# Side-chain replacements in a minibinder against FabZ

Target, the 3-hydroxyacyl-ACP dehydratase FabZ from Flavobacteriales: MQAILESHQIIQILNYRFPFLLIDKITDYKKGTELKAIKAVSMGEPYFAGHFPDFPIMPGVIITEALSQAASLMVALDDLGWEVGMPIPLVERSVIGVLGNTQINFLKSVLPGNLLELAVNVDWRKGAACSISVKASVEGSICAKGKITVMTVDKNKLFL

Starting binder, 63 residues: SSKSAFFLVYIDDPETGKYTEILILIFPDDDDDNVLAIKILISVYDKKTNKQTTKSFFFIVRQ

Predicted starting complex, target first:
Amino acid sequence: MQAILESHQIIQILNYRFPFLLIDKITDYKKGTELKAIKAVSMGEPYFAGHFPDFPIMPGVIITEALSQAASLMVALDDLGWEVGMPIPLVERSVIGVLGNTQINFLKSVLPGNLLELAVNVDWRKGAACSISVKASVEGSICAKGKITVMTVDKNKLFL
Amino acid sequence: SSKSAFFLVYIDDPETGKYTEILILIFPDDDDDNVLAIKILISVYDKKTNKQTTKSFFFIVRQ
Repeated sequence: MQAILESHQIIQILNYRFPFLLIDKITDYKKGTELKAIKAVSMGEPYFAGHFPDFPIMPGVIITEALSQAASLMVALDDLGWEVGMPIPLVERSVIGVLGNTQINFLKSVLPGNLLELAVNVDWRKGAACSISVKASVEGSICAKGKITVMTVDKNKLFL
Repeated sequence: SSKSAFFLVYIDDPETGKYTEILILIFPDDDDDNVLAIKILISVYDKKTNKQTTKSFFFIVRQ
């Protein structure tokens, strides 16, 4: 698959770094509608520690986080006004996506050595809320699918 | 310090058929040198229905 954005460009948009950045590259983007990404799943990743000693399986919560990062990236690119072929704007962002409720069915285990294909599609966007249908696949077989809600918030208003 | 941290906890309850995963991510906020972001995901997977529900929390903490 041909990359539209490589990892060194993605880190200009998302604040995640190793080992939390779970998106390796973007392979498709339709502004305000959909984004496709890939994650190469490797035995060297820290979330395989203890999950499970006799049979490594990518944790469901990590698959959910990867889908959340893909969804957040789609929303961030839309908010930046970015289109395929443009340079990424060097504009400070004060708005972040916060994951709301999710419901995901897991249909097939994801194993080390798999190339995880992530697809996120906007169902609707109303104000700060965005409902997104999500899917994770390996070699065309669906491993996880469901819906997530992303809320955009001003990070200057978040605190403990 | 601006160190990133990753914690993943698993809770398997055979009596309820539920499997809980807790993911905690702590990472620096690149917009402010003294600010950490904390993301917490709490996922409950129901083995009987193969459905996972997740609640997430996001915090900004000034050091």

The site on FabZ includes a strand (Ile96 to Phe106) that pairs with the binder's fourth strand, a helix bearing Val61, Thr64 and Glu65, a loop from Asn15 to Phe20, and the C-terminal stretch from Lys155 to Leu160. No binder here has been made or tested; all structures and outcomes are computed. Each trial starts from the best design so far, called the parent sequence.

## Trial 1

The binder takes arginine in place of Tyr10 and methionine in place of Gln52. On strand 1, Tyr10 hydrogen-bonds to the backbone of FabZ Tyr47; on strand 4, Gln52 hydrogen-bonds to FabZ Thr64.

Predicted effect on binding: favorable, and both are kept. Those hydrogen bonds disappear, while Arg10 meets target Phe52 and Met52 lies against target Gly60 and Phe106. New packing may compensate, but neither replacement can be credited alone.

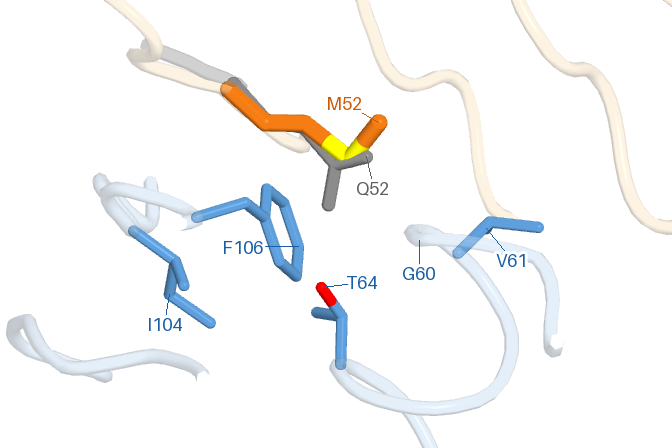
Methionine (orange) in place of Gln52 (gray), with target Gly60, Thr64 and Phe106 (blue). Only one of the repeated predictions is pictured each time, with dashes for its possible hydrogen bonds; the description keeps to bonds found in a majority of the models.

## Trial 2

Phenylalanine goes in place of Ile60, a strand 4 residue touching FabZ Lys155, Leu158 and Phe159.

Introduced into the parent sequence, it produces a large gain in predicted binding and is kept. The ring retains those neighbors and reaches target Ile96, probably fitting this mostly hydrophobic patch better.

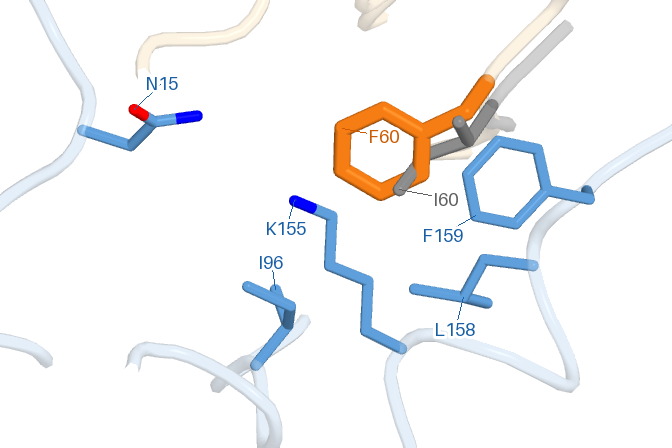
Phenylalanine in place of Ile60, with target Ile96, Leu158 and Phe159.

## Trial 3

This trial puts lysine in place of Glu21 and glutamate in place of Asn50. Glu21, on strand 2, hydrogen-bonds to the backbone of FabZ Val61; Asn50, on strand 4, pairs with the backbone of FabZ Phe106.

The model suggests that affinity ends far lower than before, so the parent stays. Both bonds vanish, and Lys21 bonds to target His51 instead. A carboxylate plausibly suits the exposed amides at the start of the target helix, where lysine cannot accept a hydrogen bond, though Glu50 may share the blame.

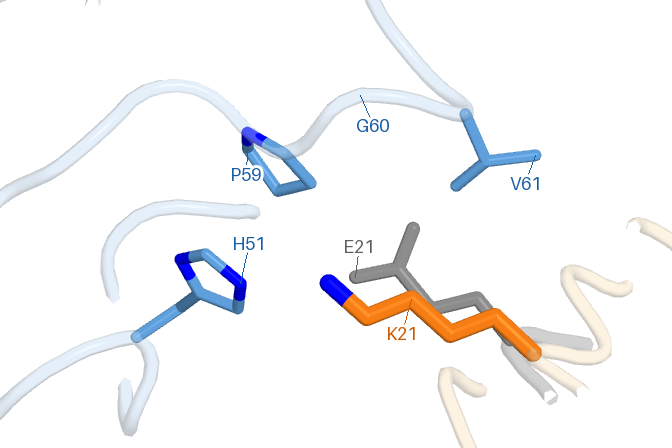
Lysine in place of Glu21, with target His51, Gly60 and Val61.

## Trial 4

Histidine goes in place of Asn50, which bonds to FabZ Asn105 and Phe106, and serine in place of Phe59, which rests on FabZ Leu160.

This variant is predicted to bind about as tightly as the parent sequence, which stays. His50 keeps the backbone pairing and Ser59 still touches target Leu160, suggesting that neither original side chain is essential.

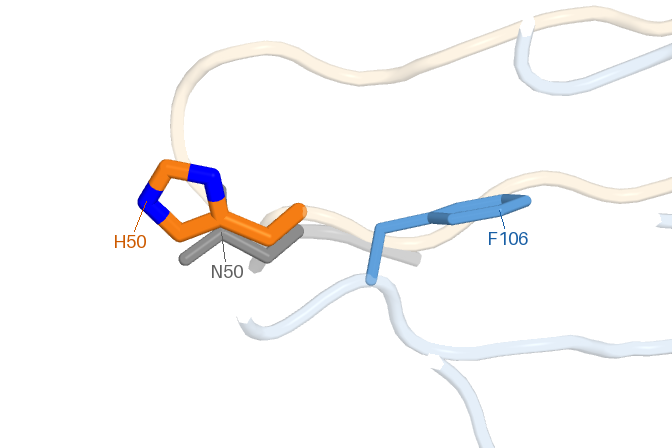
Histidine in place of Asn50, with target Phe106.

## Trial 5

Histidine in place of Asn50, opposite FabZ Phe106, now accompanies leucine in place of Phe60, whose contacts span FabZ Ile96 and the C-terminal patch.

Computed effect on binding: essentially none; the parent is retained. Leu60 misses target Ile96 but keeps the other contacts. The earlier advantage over isoleucine may therefore reflect side-chain shape more than aromaticity or that extra reach.

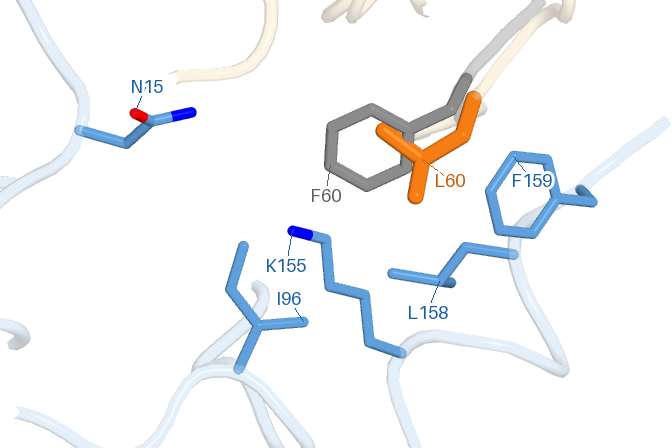
Leucine in place of Phe60, with target Ile96, Leu158 and Phe159.

## Trial 6

The replacements are leucine in place of Phe6 and proline in place of Asp30. Phe6, on strand 1, touches FabZ Phe20, Pro46 and Tyr47; Asp30, in a loop, forms salt bridges with FabZ Arg17 and Arg93.

Together they produce a gain in modelled binding and are carried forward. Leu6 still meets target Phe20 and Pro46, while Pro30 lies against target Asn15 and Arg17. Proline may stiffen the loop enough to offset the lost bridges, although its effect is not isolated.

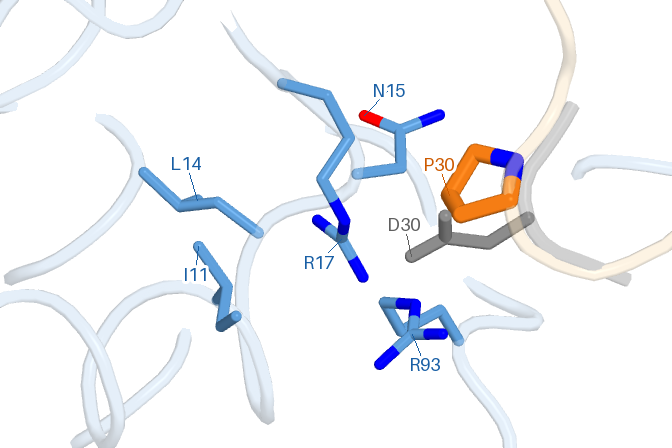
Proline in place of Asp30, with target Asn15, Arg17 and Arg93.

## Trial 7

Aspartate goes in place of both Pro30, beside FabZ Asn15 and Arg17, and Val35, a strand 3 residue against FabZ Phe159.

The model puts affinity lower than before, and the pair is dropped. Asp30 touches target Asn15 without recovering its salt bridges, and Asp35 sets a charge against the aromatic ring. Either could be costly.

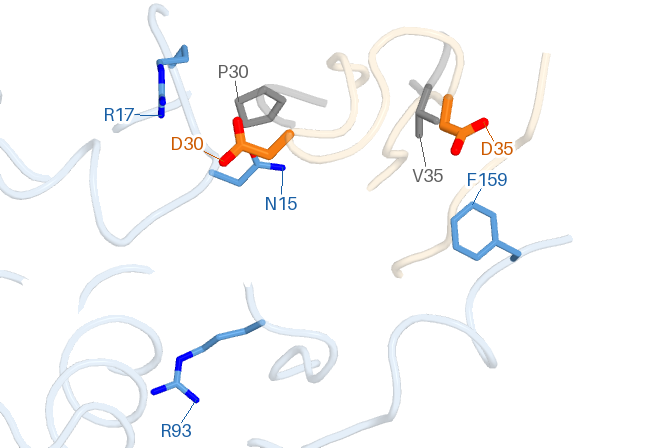
Aspartate in place of Pro30 and Val35, with target Asn15, Arg17 and Phe159.

## Trial 8

The binder takes valine in place of Leu6, which touches FabZ Phe20 and Pro46, and glutamate in place of Phe60, which covers the C-terminal patch.

This variant is predicted to bind far less tightly than the parent sequence and is discarded. Val6 loses target Pro46. Glu60 only grazes the patch and loses the backbone bonds to target Leu158 and Leu160, probably because burying a carboxylate there is expensive.

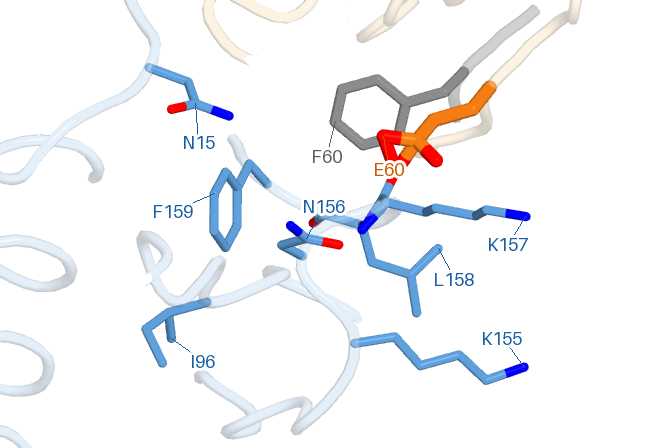
Glutamate in place of Phe60, with target Ile96, Leu158 and Phe159.

## Trial 9

Leucine goes in place of Glu21, bonded to the backbone of FabZ Val61, and phenylalanine in place of Asn50, whose backbone bonds to FabZ Asn105.

Predicted effect on binding: unfavorable, so neither is kept. Phe50 pairs with the backbone of target Phe106. Leu21 still touches target Val61 but cannot hydrogen-bond through its side chain, a plausible source of the loss.

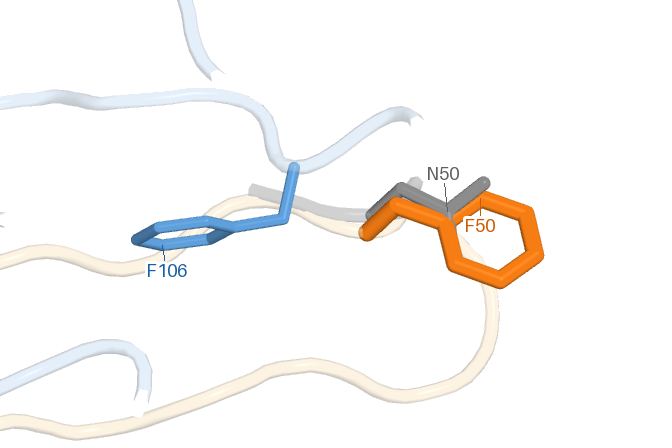
Phenylalanine in place of Asn50, with target Phe106.

## Trial 10

This trial puts valine in place of Leu8, beside FabZ Pro59, and tyrosine in place of Leu41, which faces FabZ Val61 and Glu65 from strand 3.

The pair produces a loss in computed binding, and the parent stands. Val8 adds target Ile62, and Tyr41 hydrogen-bonds to target Glu65 and Ser68. These added contacts do not explain the result; crowding might, since binder Lys39 and Ser43 both lose packing.

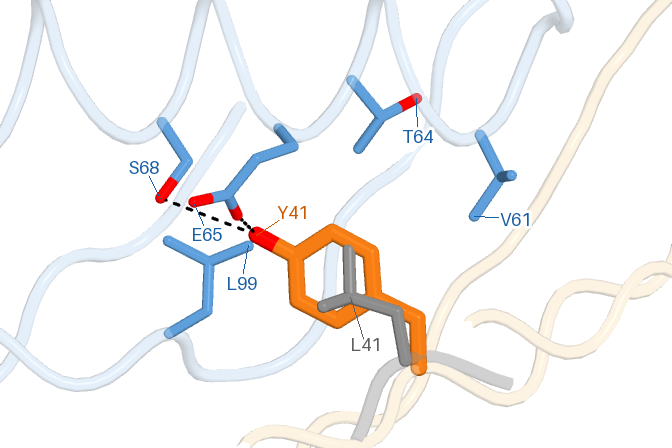
Tyrosine in place of Leu41, with target Val61, Glu65 and Ser68.

## Trial 11

Lysine goes in place of Ala5, which only brushes FabZ Phe20, and glutamine in place of Met52, which contacts FabZ Gly60 and Phe106.

The model suggests that this leaves affinity higher than before, and both join the parent sequence. Lys5 remains peripheral, while Gln52 regains its hydrogen bond to target Thr64. That bond is a plausible contributor, raising the possibility that trial 1 gains despite its methionine, but neither trial isolates this position.

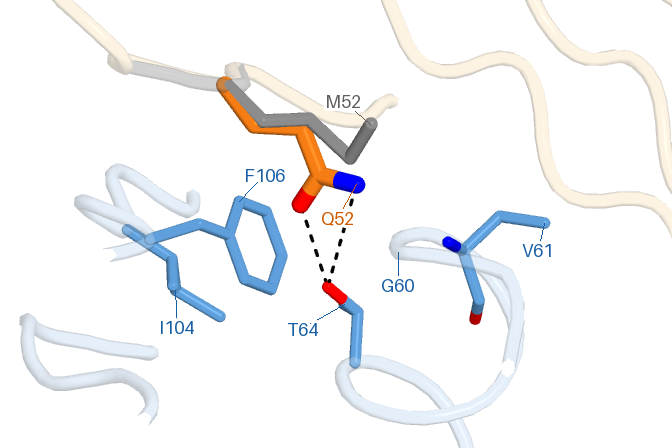
Glutamine in place of Met52, with target Thr64, Ile104 and Phe106.

## Trial 12

The replacements are tryptophan in place of Phe27, on strand 2 against FabZ Tyr16 and Phe20, and threonine in place of Tyr45, on strand 3 against FabZ Phe106.

This variant is expected to bind more tightly and becomes the parent. Trp27 spreads across target Asn15, Tyr16, Arg17 and Phe20 and hydrogen-bonds to that asparagine, while Thr45 makes little contact. The indole's broad face and NH donor seem suited to this partly polar loop, though threonine may contribute.

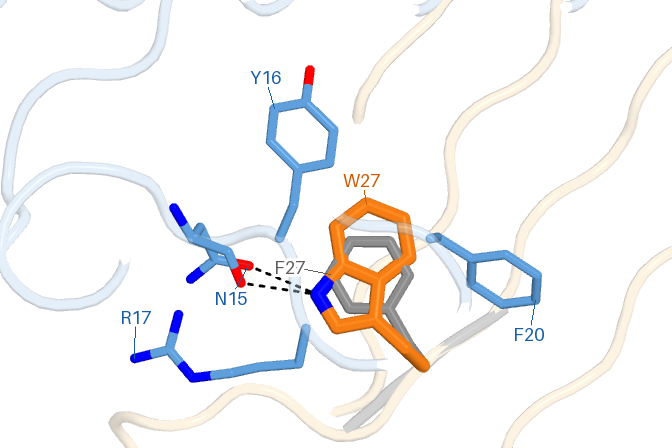
Tryptophan in place of Phe27, with target Asn15, Tyr16, Arg17 and Phe20.

## Trial 13

Lysine goes in place of Thr54, a strand 4 residue that touches FabZ Thr64 and pairs with FabZ Thr102.

Predicted effect on binding: strongly unfavorable, so threonine stays. Lys54 gains a salt bridge to target Glu65 and a hydrogen bond to target Ser68. However, binder Lys39 loses its own bond to that serine, and binder Leu41 and Ser56 lose packing. The new lysine probably competes for an occupied site.

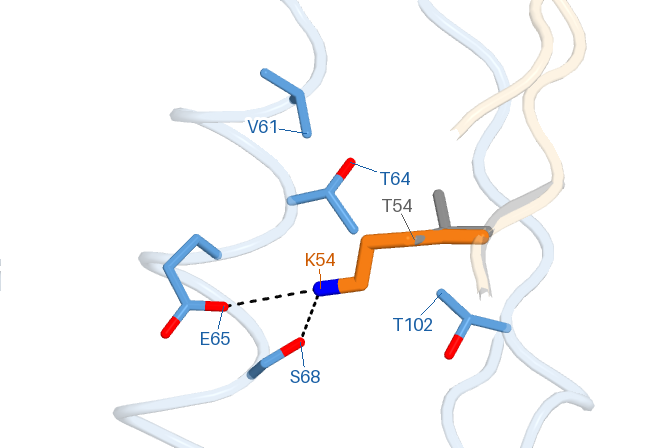
Lysine in place of Thr54, with target Glu65, Ser68 and Thr102.

## Trial 14

Leucine in place of Phe60, on the target's C-terminal patch, comes with asparagine in place of Gln63, which has no lasting target contact.

They produce no net change in predicted binding and are not adopted. Asn63 stays free, and Leu60 holds target Lys155, Leu158 and Phe159 with its backbone bonds intact. Leucine again appears sufficient.

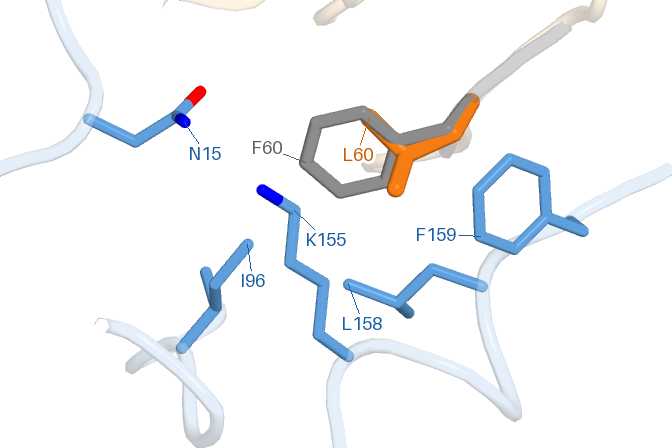
Leucine in place of Phe60, with target Lys155, Leu158 and Phe159.

## Trial 15

Two binder loops change, with tryptophan in place of Ser4, which skims FabZ Phe18 to Phe20, and threonine in place of Asp31, which forms salt bridges with FabZ Arg93 and Lys155.

The model leaves affinity about where it was, and the parent stays. Trp4 covers target Phe18, Pro19, Phe20 and Pro46, while Thr31 loses the bridges. The effects may cancel, or both may be small.

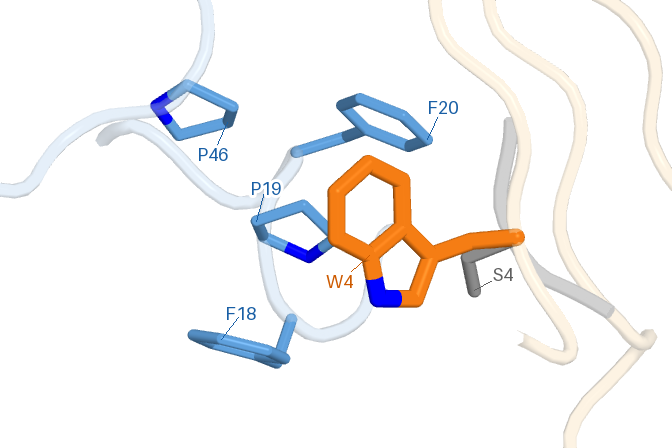
Tryptophan in place of Ser4, with target Phe18, Pro19, Phe20 and Pro46.

## Trial 16

Valine goes in place of Glu21 and phenylalanine in place of Gln52, the respective hydrogen-bond partners of FabZ Val61 and Thr64.

This variant is predicted to bind less tightly than the parent sequence and is set aside. Each new side chain touches the same partner without the hydrogen bond, suggesting that packing alone falls short at one or both positions.

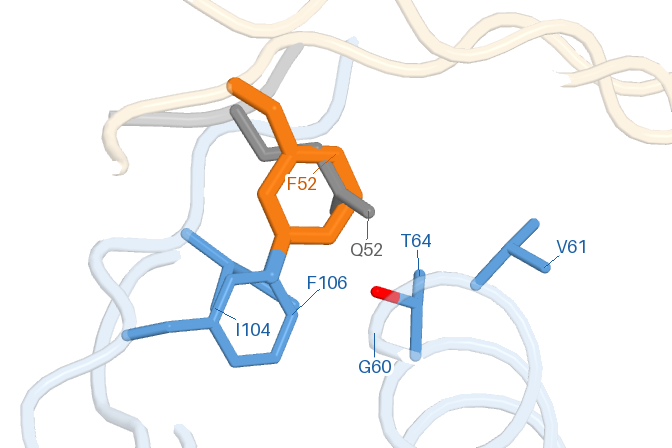
Phenylalanine in place of Gln52, with target Thr64, Ile104 and Phe106.

## Trial 17

The binder takes histidine in place of Leu23, on strand 2 against FabZ Val61 and Ile62, and aspartate in place of Phe60, on the C-terminal patch.

Computed effect on binding: strongly unfavorable; neither is kept. His23 loses target Ile62, and nearby binder Glu21 releases target Val61. Asp60 loses its backbone bonds and nearly all packing. Both replacements bring polarity to hydrophobic surfaces, the likely problem.

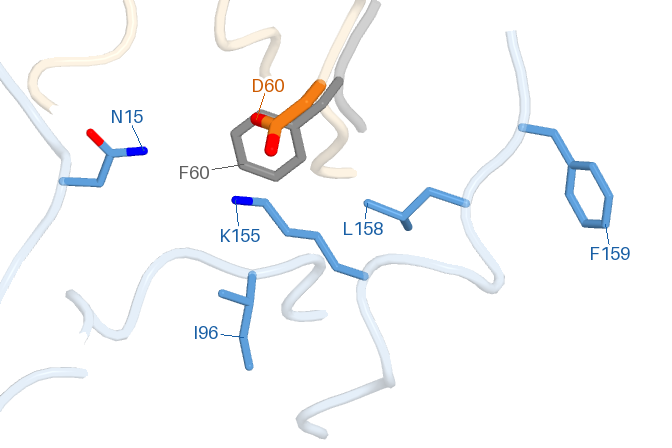
Aspartate in place of Phe60, with target Ile96, Lys155 and Leu158.

## The resulting design and what FabZ favors

The best design, from trial 12, has far better predicted binding than the start: SSKSKLFLVRIDDPETGKYTEILILIWPDPDDDNVLAIKILISVTDKKTNKQTTKSFFFFVRQ

It differs from the starting binder in carrying Lys5, Leu6, Arg10, Trp27, Pro30, Thr45 and Phe60.

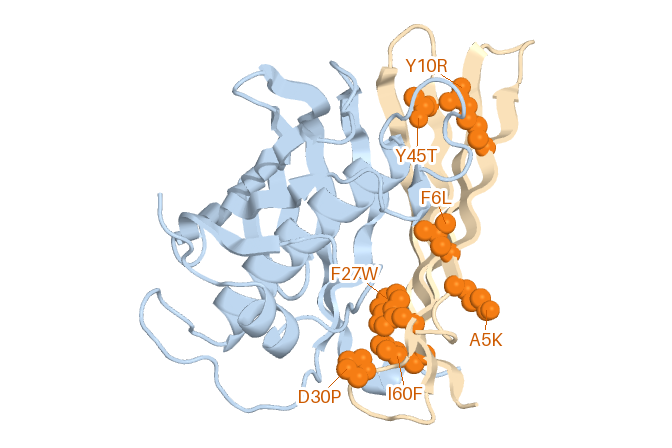
The final complex, with the target pale blue, the binder pale orange and side chains that differ from the start as orange spheres.

The predictions favor a binder whose fourth strand pairs with the FabZ backbone and sets phenylalanine or leucine at position 60 against the target's C-terminal patch. On evidence from paired replacements, they also favor tryptophan at 27 and proline at 30 beside the target's Asn15 loop, and glutamate at 21 and glutamine at 52 to hydrogen-bond with the target helix. Leucines at binder positions 23 and 41 cover that helix, and valine at 35 meets target Phe159.

The predictions disfavor an acid at binder position 60, loss of the carboxylate at 21, lysine at 54 beside the existing Lys39, and possibly a bulky ring at 41. Around the target helix, extra contacts appear to be a poor trade when they displace those already in place.